Substitutions in an antibody Fv designed against a bacterial Trm112 family protein

Target, a Trm112 family protein: MIDKELLAILACPDTRQPLALAGSDVIERINAAISAGTQKNVGGALVDTALEAGLVREDGARVYPIRDGIPVLLSEEGLPVSS

Starting Fv: VH: QVQLQQSGAELVKPGASVKLSCKASGYTETSNRMYWVKQRPGQGLEWIGEINLVLGESNFNEKFKSKATLTVDKSSSTAYMQLSSLTSEDSAVYYCTRFLQFDYWGQGTLVTVSA VL: DIQMTQSPASLSVSVGETVTITCRASENIDDALAWYQQKQGKSPQLLVYATHFLKDGVPSRFSGSGSGTQYSLKINSLQSEDFGSYYCQHLYKNPITFGGGTKLEIK

Here is the predicted structure of the unmutated complex.
């Protein structure tokens, strides 16, 4: 579980926007796209592992995975949030 | 459940300063930022800046960097914006907002700068 | 600074018509685009975030689209409660900027 003080420091590596814990609706949306085989990351790789948690960017347009409790804050690993 | 209650209207003279408040009620678990937006009468919206509600750090639109100061009182969940060296150009409604994507907005505080 | 050019500046339309409001960013904002509605004397209210997603409670007659630098808000079958001002806004980078607004008036 990411502590509140750490969340306050975390920012998007590209835009410097703040990040917040993604709600269940955002995670479900990403996981539906992963399950459908349509979710790519910014680096162009198809994402095939469902998220248990993630960090949503302030604008709502990108999610960064939390894998094994560790934020994956690499530009290429960002997950665009699409319809 | 989240509400942002802003302080009441201000009538101030040129050259003075004013301190506006924005009190959050309910829990704000989504983002650690409070944003401030200016709207002059009959005009569009301008972003002034933001403050990190946990760290107390601010970032500004360069346009407002010398005009506005942002602070937070964590114990009361209240953010403040001080506007200095007021001119008629500062007459506007000022909003505080939080979110995702400015989802929670205060009701606005009208500031009127009049000689 | 990213300039947000919104058009039209105003529109006078009848209930039941379909309207499209456009917003052009001076550089790629990578879908970091929101649309707000503002009624006279009220705070802005979020309609659409991340280009496409409707805020909970927003009627399905609203839809957002676009990518890169070109974005649109579409209102199908306009209702009398839809009049007011509309703004696009990016959060892509500092400074956050808004479009100039579109005043939607009902004939």
């Amino acid at each position: 579980m990411i502590d509140k003080e750490l969340l306050a420091i975390l920012a998007c590596p590209d835009t410097r926007q703040p990040l917040a814990l993604a709600g269940s609706d955002v995670i479900e949306r990403i996981n539906a796209a992963i399950s459908a085989g349509t979710q790519k990351n910014v680096g162009g790789a198809l994402v095939d592992t469902a998220l248990e948690a993630g960090l949503v960017r302030e604008d709502g347009a990108r999610v960064y995975p939390i894998r094994d409790g560790i934020p994956v804050l690499l530009s290429e690993e960002g997950l665009p949030v699409s319809s | 459940q989240v509400q942002l209650q802003q302080s009441g209207a201000e009538l101030v003279k040129p050259g003075a300063s004013v301190k506006l408040s924005c009190k959050a009620s309910g829990y704000t678990e989504t983002s650690n930022r409070m944003y401030w937006v200016k709207q002059r009468p009959g005009q569009g919206l301008e972003w002034i800046g933001e403050i990190n509600l946990v760290l107390g750090e601010s970032n500004f639109n360069e346009k407002f960097k010398s005009k506005a100061t942002l602070t937070v009182d964590k114990s009361s969940s209240t953010a403040y914006m001080q506007l200095s060296s007021l001119t008629s150009e500062d007459s506007a409604v000022y909003y505080c907002t939080r979110f995702l994507q400015f989802d929670y907005w205060g009701q606005g505080t009208l500031v009127t700068v009049s000689a | 600074d990213i300039q947000m050019t919104q058009s039209p500046a105003s529109l006078s339309v009848s209930v039941g018509e379909t309207v499209t409001i456009t917003c052009r960013a001076s550089e790629n904002i990578d879908d970091a685009l929101a649309w707000y509605q503002q009624k006279q004397g009220k705070s802005p209210q979020l309609l659409v975030y991340a280009t496409h997603f409707l805020k909970d409670g927003v009627p399905s007659r609203f839809s957002g689209s676009g990518s890169g630098t070109q974005y649109s808000l579409k209102i199908n079958s306009l209702q009398s409660e839809d009049f007011g001002s509309y703004y696009c806004q990016h959060l892509y980078k500092n400074p956050i900027t808004f479009g100039g607004g579109t005043k939607l008036e009902i004939k």

Residues are numbered sequentially along each chain, and those with no heavy-chain or light-chain label belong to the target. The site includes a helix bearing E5, A8 and I9, a loop bearing T15, Q17 and P18, the charged segment from R57 to R62, and the tail from V81 to S83. Initially the heavy chain covers the helix, the light chain covers the tail, and both meet the acidic pair E58 and D59. All structures and outcomes are computed predictions, not measurements.

In round 1, heavy-chain Y35T + light-chain Y92I scores below the starting design. Isoleucine still rests on T15, but threonine loses the hydrogen bond and packing that heavy-chain Y35 provides to E58. Heavy-chain E50 also comes near E58, so this carboxylate probably trades a partner for a repulsive neighbour.

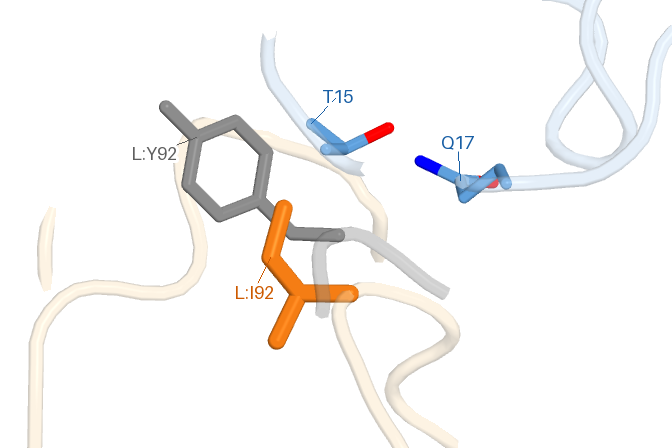
Light-chain Y92I beside T15 and Q17, with the old side chain gray, the new one orange and target residues blue. Only one of the repeated predictions is pictured each time, with dashes for its possible hydrogen bonds; the text follows the consensus of the predictions, so the two can differ.

Round 2, heavy-chain F99I + light-chain D31I + F53H + Y92H, is expected to hurt. Heavy-chain 99 leaves E58, and light-chain 92 leaves T15. Light-chain I31 gains packing on A61, while light-chain H53 exchanges some tail packing for a hydrogen bond to the S82 backbone. The lost aromatic contacts may outweigh these gains.

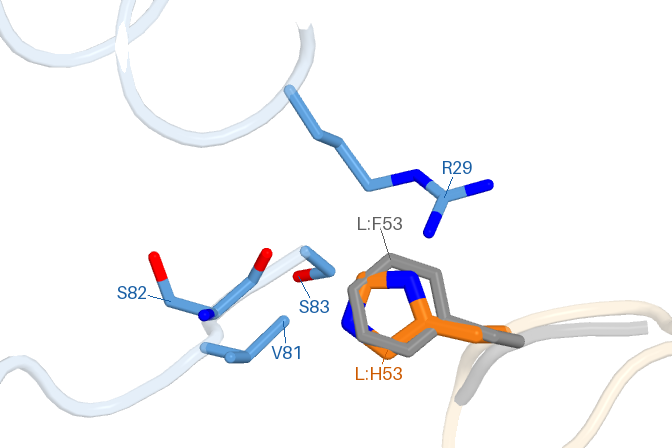
Light-chain F53H with R29, V81, S82 and S83.

Round 3 combines heavy-chain T30L + Q101K + light-chain D30Y + F53N and scores far below the start. The Fv cannot be placed reliably, so its new contacts are unknown. Removing the light-chain D30 salt bridge to R62 and the ring covering R29 and the tail are plausible costs.

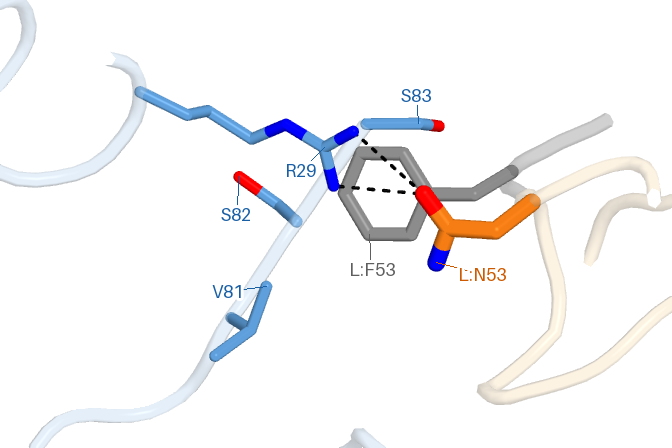
Light-chain F53N with R29 and V81 to S83.

In round 4, heavy-chain L100F + D103N is predicted to stabilize the complex and becomes the current lead. In CDR-H3, the leucine only grazes E58, whereas the phenylalanine lies against D59. Heavy-chain 103 has no persistent contact in either form, making the broader ring the likelier contributor, although removing a negative charge could also matter.

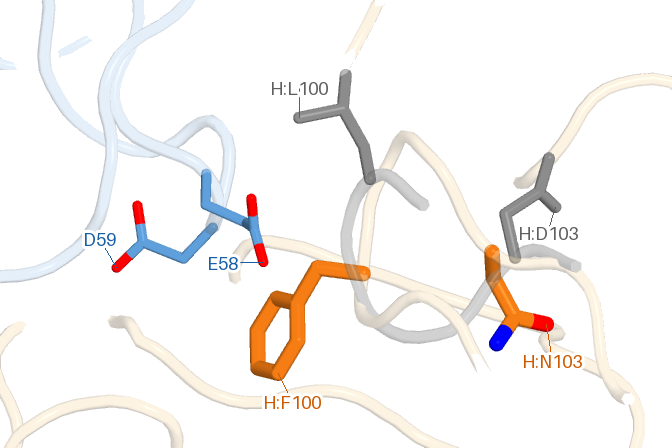
Heavy-chain L100F + D103N with E58 and D59, the old binder overlaid on the new pose.

Round 5, heavy-chain E29D + F99R + light-chain F53I + L91H, is superior by the score, and all four substitutions are carried forward. Light-chain I53 keeps R29 and V81 covered, light-chain H91 retains the backbone hydrogen bond to Q17, and heavy-chain 29 gives up its salt bridge to K4. Heavy-chain R99 hardly reaches E58, but its charge may suit the acidic loop. New packing of heavy-chain T30 on L21 and light-chain H52 on S82 may also contribute.

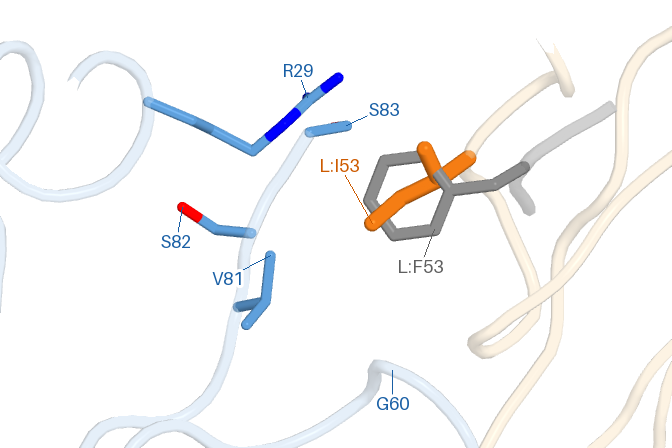
Light-chain F53I with R29, G60 and V81 to S83.

Heavy-chain R99Y + light-chain D30E + Y49I + Y92K, in round 6, is predicted to be highly damaging. The longer glutamate preserves the R62 salt bridge, but light-chain 49 and 92 loosen from G60 and T15, respectively. Losing both tyrosine rings, along with the positive charge near E58, could explain the drop.

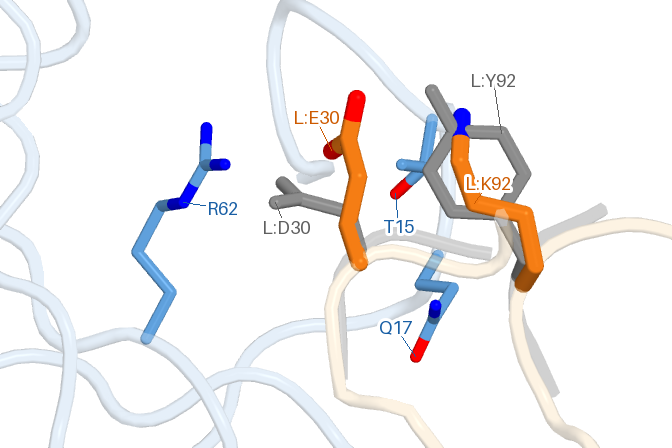
Light-chain D30E + Y92K with T15, Q17 and R62.

Round 7, heavy-chain S31L + light-chain H52E, scores far below the current lead. Leucine finds no stable contact, and neighbouring heavy-chain T30 leaves L21. Glutamate keeps the hydrogen bond to the S83 backbone but no longer packs against that residue. These modest changes do not readily explain so large a loss.

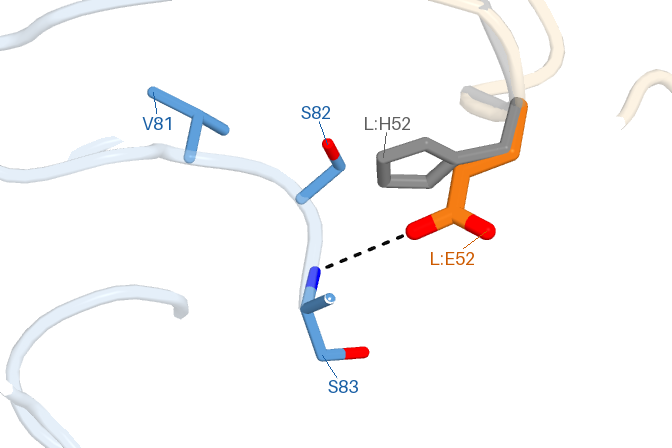
Light-chain H52E beside V81, S82 and S83.

In round 8, heavy-chain L55M + light-chain Y92H is inferior by the score. Methionine shifts the CDR-H2 contact from A8 to I9, while histidine only brushes T15 and Q17. As in round 2, the smaller, more polar ring appears to cover T15 poorly.

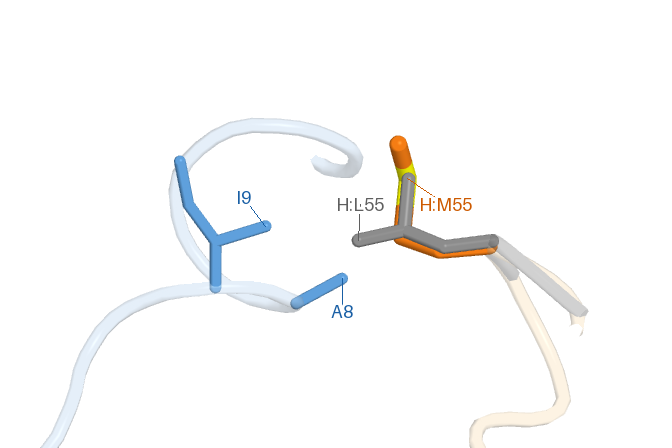
Heavy-chain L55M beside A8 and I9.

Round 9, heavy-chain N32Y + N52F, is predicted to destabilize the complex greatly. No dependable binding geometry emerges. In the current lead both asparagines meet A8, heavy-chain N52 through a hydrogen bond to its backbone. A phenylalanine side chain cannot make that bond, and two large rings may crowd the helix.

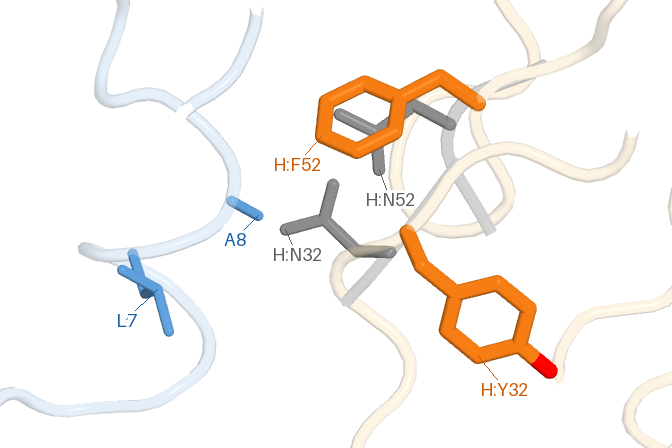
Heavy-chain N32Y + N52F with L7 and A8.

Heavy-chain Y35S + F100Y, in round 10, is expected to hurt severely. Serine loses the hydrogen bond to E58, which again lies near heavy-chain E50. The new tyrosine loses the phenylalanine's packing, by now on V56 and E58, perhaps because its hydroxyl is difficult to accommodate there.

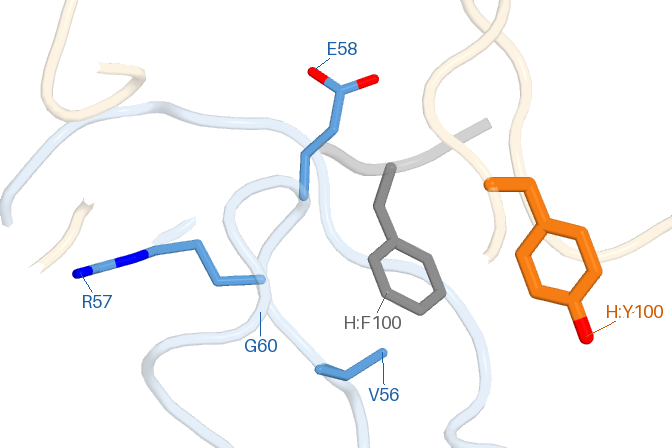
Heavy-chain F100Y with V56, R57, E58 and G60.

Round 11, light-chain T51I + I96W, is predicted to be advantageous, and both substitutions join the current lead. Neither original residue holds a target contact, and of the replacements only tryptophan even grazes Q17. The benefit may be indirect: light-chain D31 now forms salt bridges with R57 and R62, although it also approaches D59 and light-chain H91 loses packing on Q17 and E58.

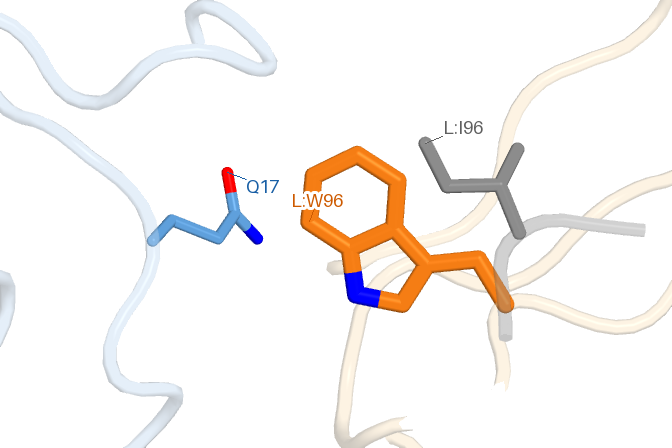
Light-chain I96W beside Q17.

In round 12, heavy-chain S58T + Q101Y scores far below the current lead. Threonine stays clear of the target. Tyrosine replaces glancing contacts with packing on D25, V26 and V56 and a hydrogen bond to the G23 backbone. However, the links from heavy-chain R33 to A8 and light-chain D31 to R57 disappear, and light-chain D56 nears acidic D25, suggesting an unfavorable shift of the wider interface.

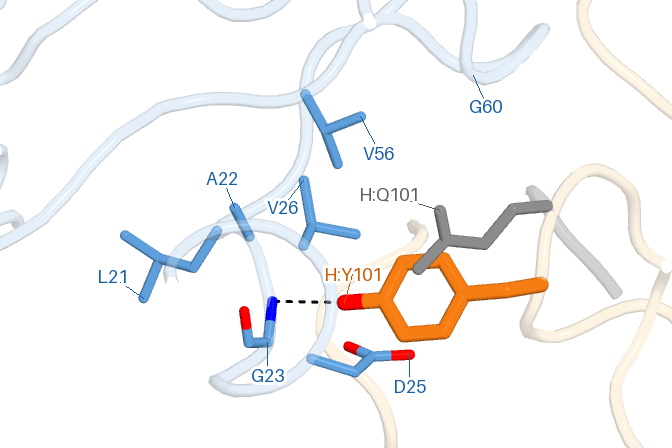
Heavy-chain Q101Y with G23, D25, V26 and V56.

Round 13, heavy-chain Y35K + Q101F + light-chain Y49T + H91Q, is predicted to be tolerated, scoring about level with the current lead, which is retained. Lysine replaces the tyrosine's hydrogen bond to E58 with a salt bridge, and light-chain Q91 also bonds to E58. Heavy-chain F101 rests on A20 and V56, and light-chain T49 bonds to the D59 backbone. These contacts may offset losing the same A8 and R57 links as in round 12.

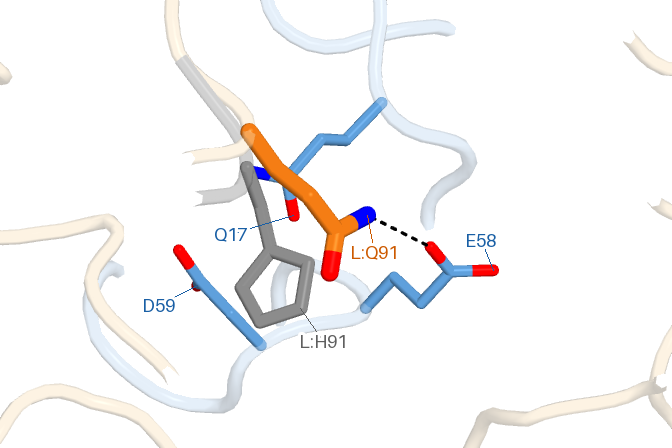
Light-chain H91Q with Q17, E58 and D59.

Heavy-chain Q101Y + light-chain N94T, in round 14, is far inferior by the score. Tyrosine settles against V26, V56 and G60, light-chain 94 remains off the target, and light-chain D31 again loses R57. Two large drops with different noncontacting partners implicate the tyrosine, though its contacts do not show why it fares worse than phenylalanine.

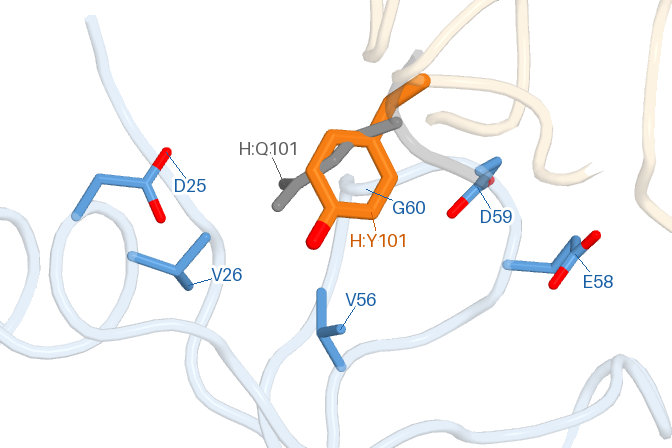
Heavy-chain Q101Y with V26, V56, E58 and G60.

Round 15, heavy-chain V54D + Q101L + light-chain H52Q + I53N, is predicted to destabilize the complex strongly. Heavy-chain V54 lies against K4, E5 and A8, whereas aspartate scarcely reaches A8 and may be repelled by E5. Both light-chain replacements largely release the tail. Leucine gains packing on E58 and D59 but offers their charges no polar partner.

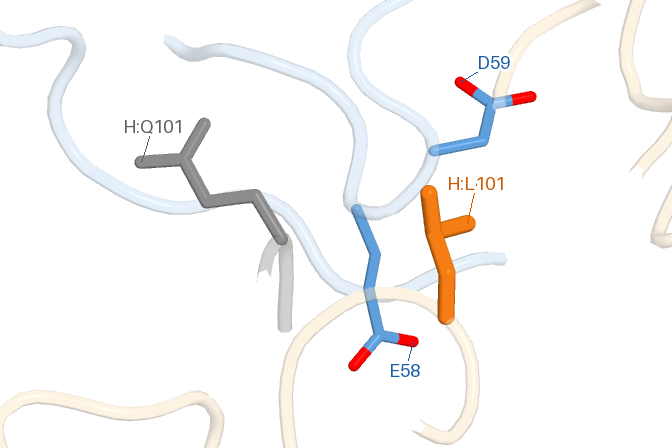
Heavy-chain Q101L with E58 and D59, the old binder overlaid on the new pose.

In round 16, light-chain I53N + H91S is expected to hurt greatly. Asparagine gives up the nonpolar contact with V81, and serine leaves D59 while adding a hydrogen bond to Q17. That bond apparently cannot compensate for the lost packing.

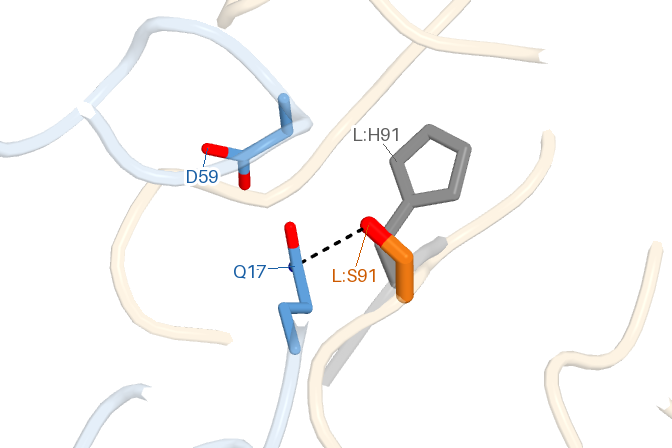
Light-chain H91S with Q17 and D59.

Round 17, heavy-chain S31R + R99M + F100N + light-chain Y49N, is predicted to be very damaging. Heavy-chain R31 gains A20, and light-chain N49 bonds to the D59 backbone. However, CDR-H3 loses both its positive charge against E58 and its ring against A20 and V56, probably the greater effect.

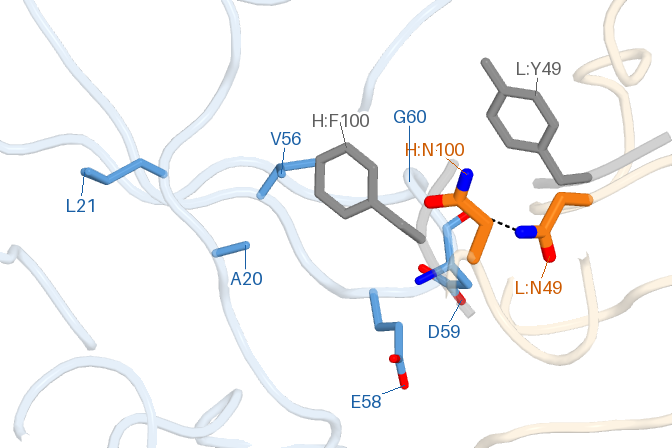
Heavy-chain F100N + light-chain Y49N with A20, V56, E58, D59 and G60.

The best design is the round 11 lead, which scores far above the start and has a confidently predicted interface. It carries heavy-chain E29D + F99R + L100F + D103N and light-chain T51I + F53I + L91H + I96W.

Final Fv: VH: QVQLQQSGAELVKPGASVKLSCKASGYTDTSNRMYWVKQRPGQGLEWIGEINLVLGESNFNEKFKSKATLTVDKSSSTAYMQLSSLTSEDSAVYYCTRRFQFNYWGQGTLVTVSA VL: DIQMTQSPASLSVSVGETVTITCRASENIDDALAWYQQKQGKSPQLLVYAIHILKDGVPSRFSGSGSGTQYSLKINSLQSEDFGSYYCQHHYKNPWTFGGGTKLEIK

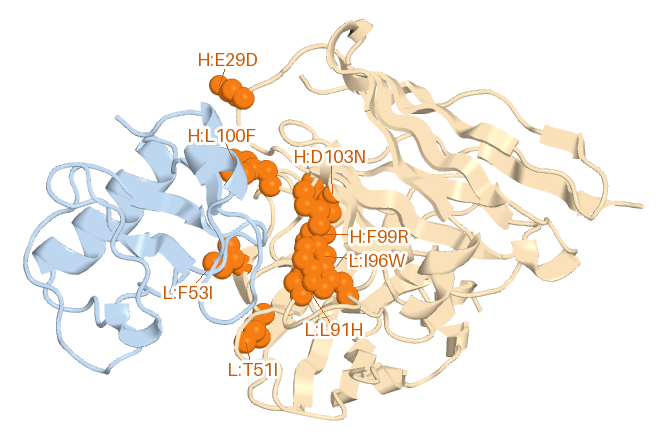
The whole final complex, with the target pale blue, the binder pale orange and side chains that differ from the start as orange spheres.

The predictions favor a binder that gives the charged segment polar partners and covers the nonpolar patches around it, although no substitution is tested alone. E58 is best served by a long hydrogen-bond donor at heavy-chain 35, tyrosine or possibly lysine, with arginine at heavy-chain 99. Acidic light-chain 30 and 31 complement R62 and R57. The favored packing comes from heavy-chain F100 on A20 and V56, a hydrophobic light-chain 53 on V81, light-chain H52 on the tail and light-chain Y92 on T15. Along the helix, compact heavy-chain N32, N52 and V54 are preferred. The predictions disfavor short side chains at heavy-chain 35, paired aromatics at heavy-chain 32 and 52, tyrosine at heavy-chain 101, and more polar replacements at heavy-chain 54 or 100 or light-chain 53.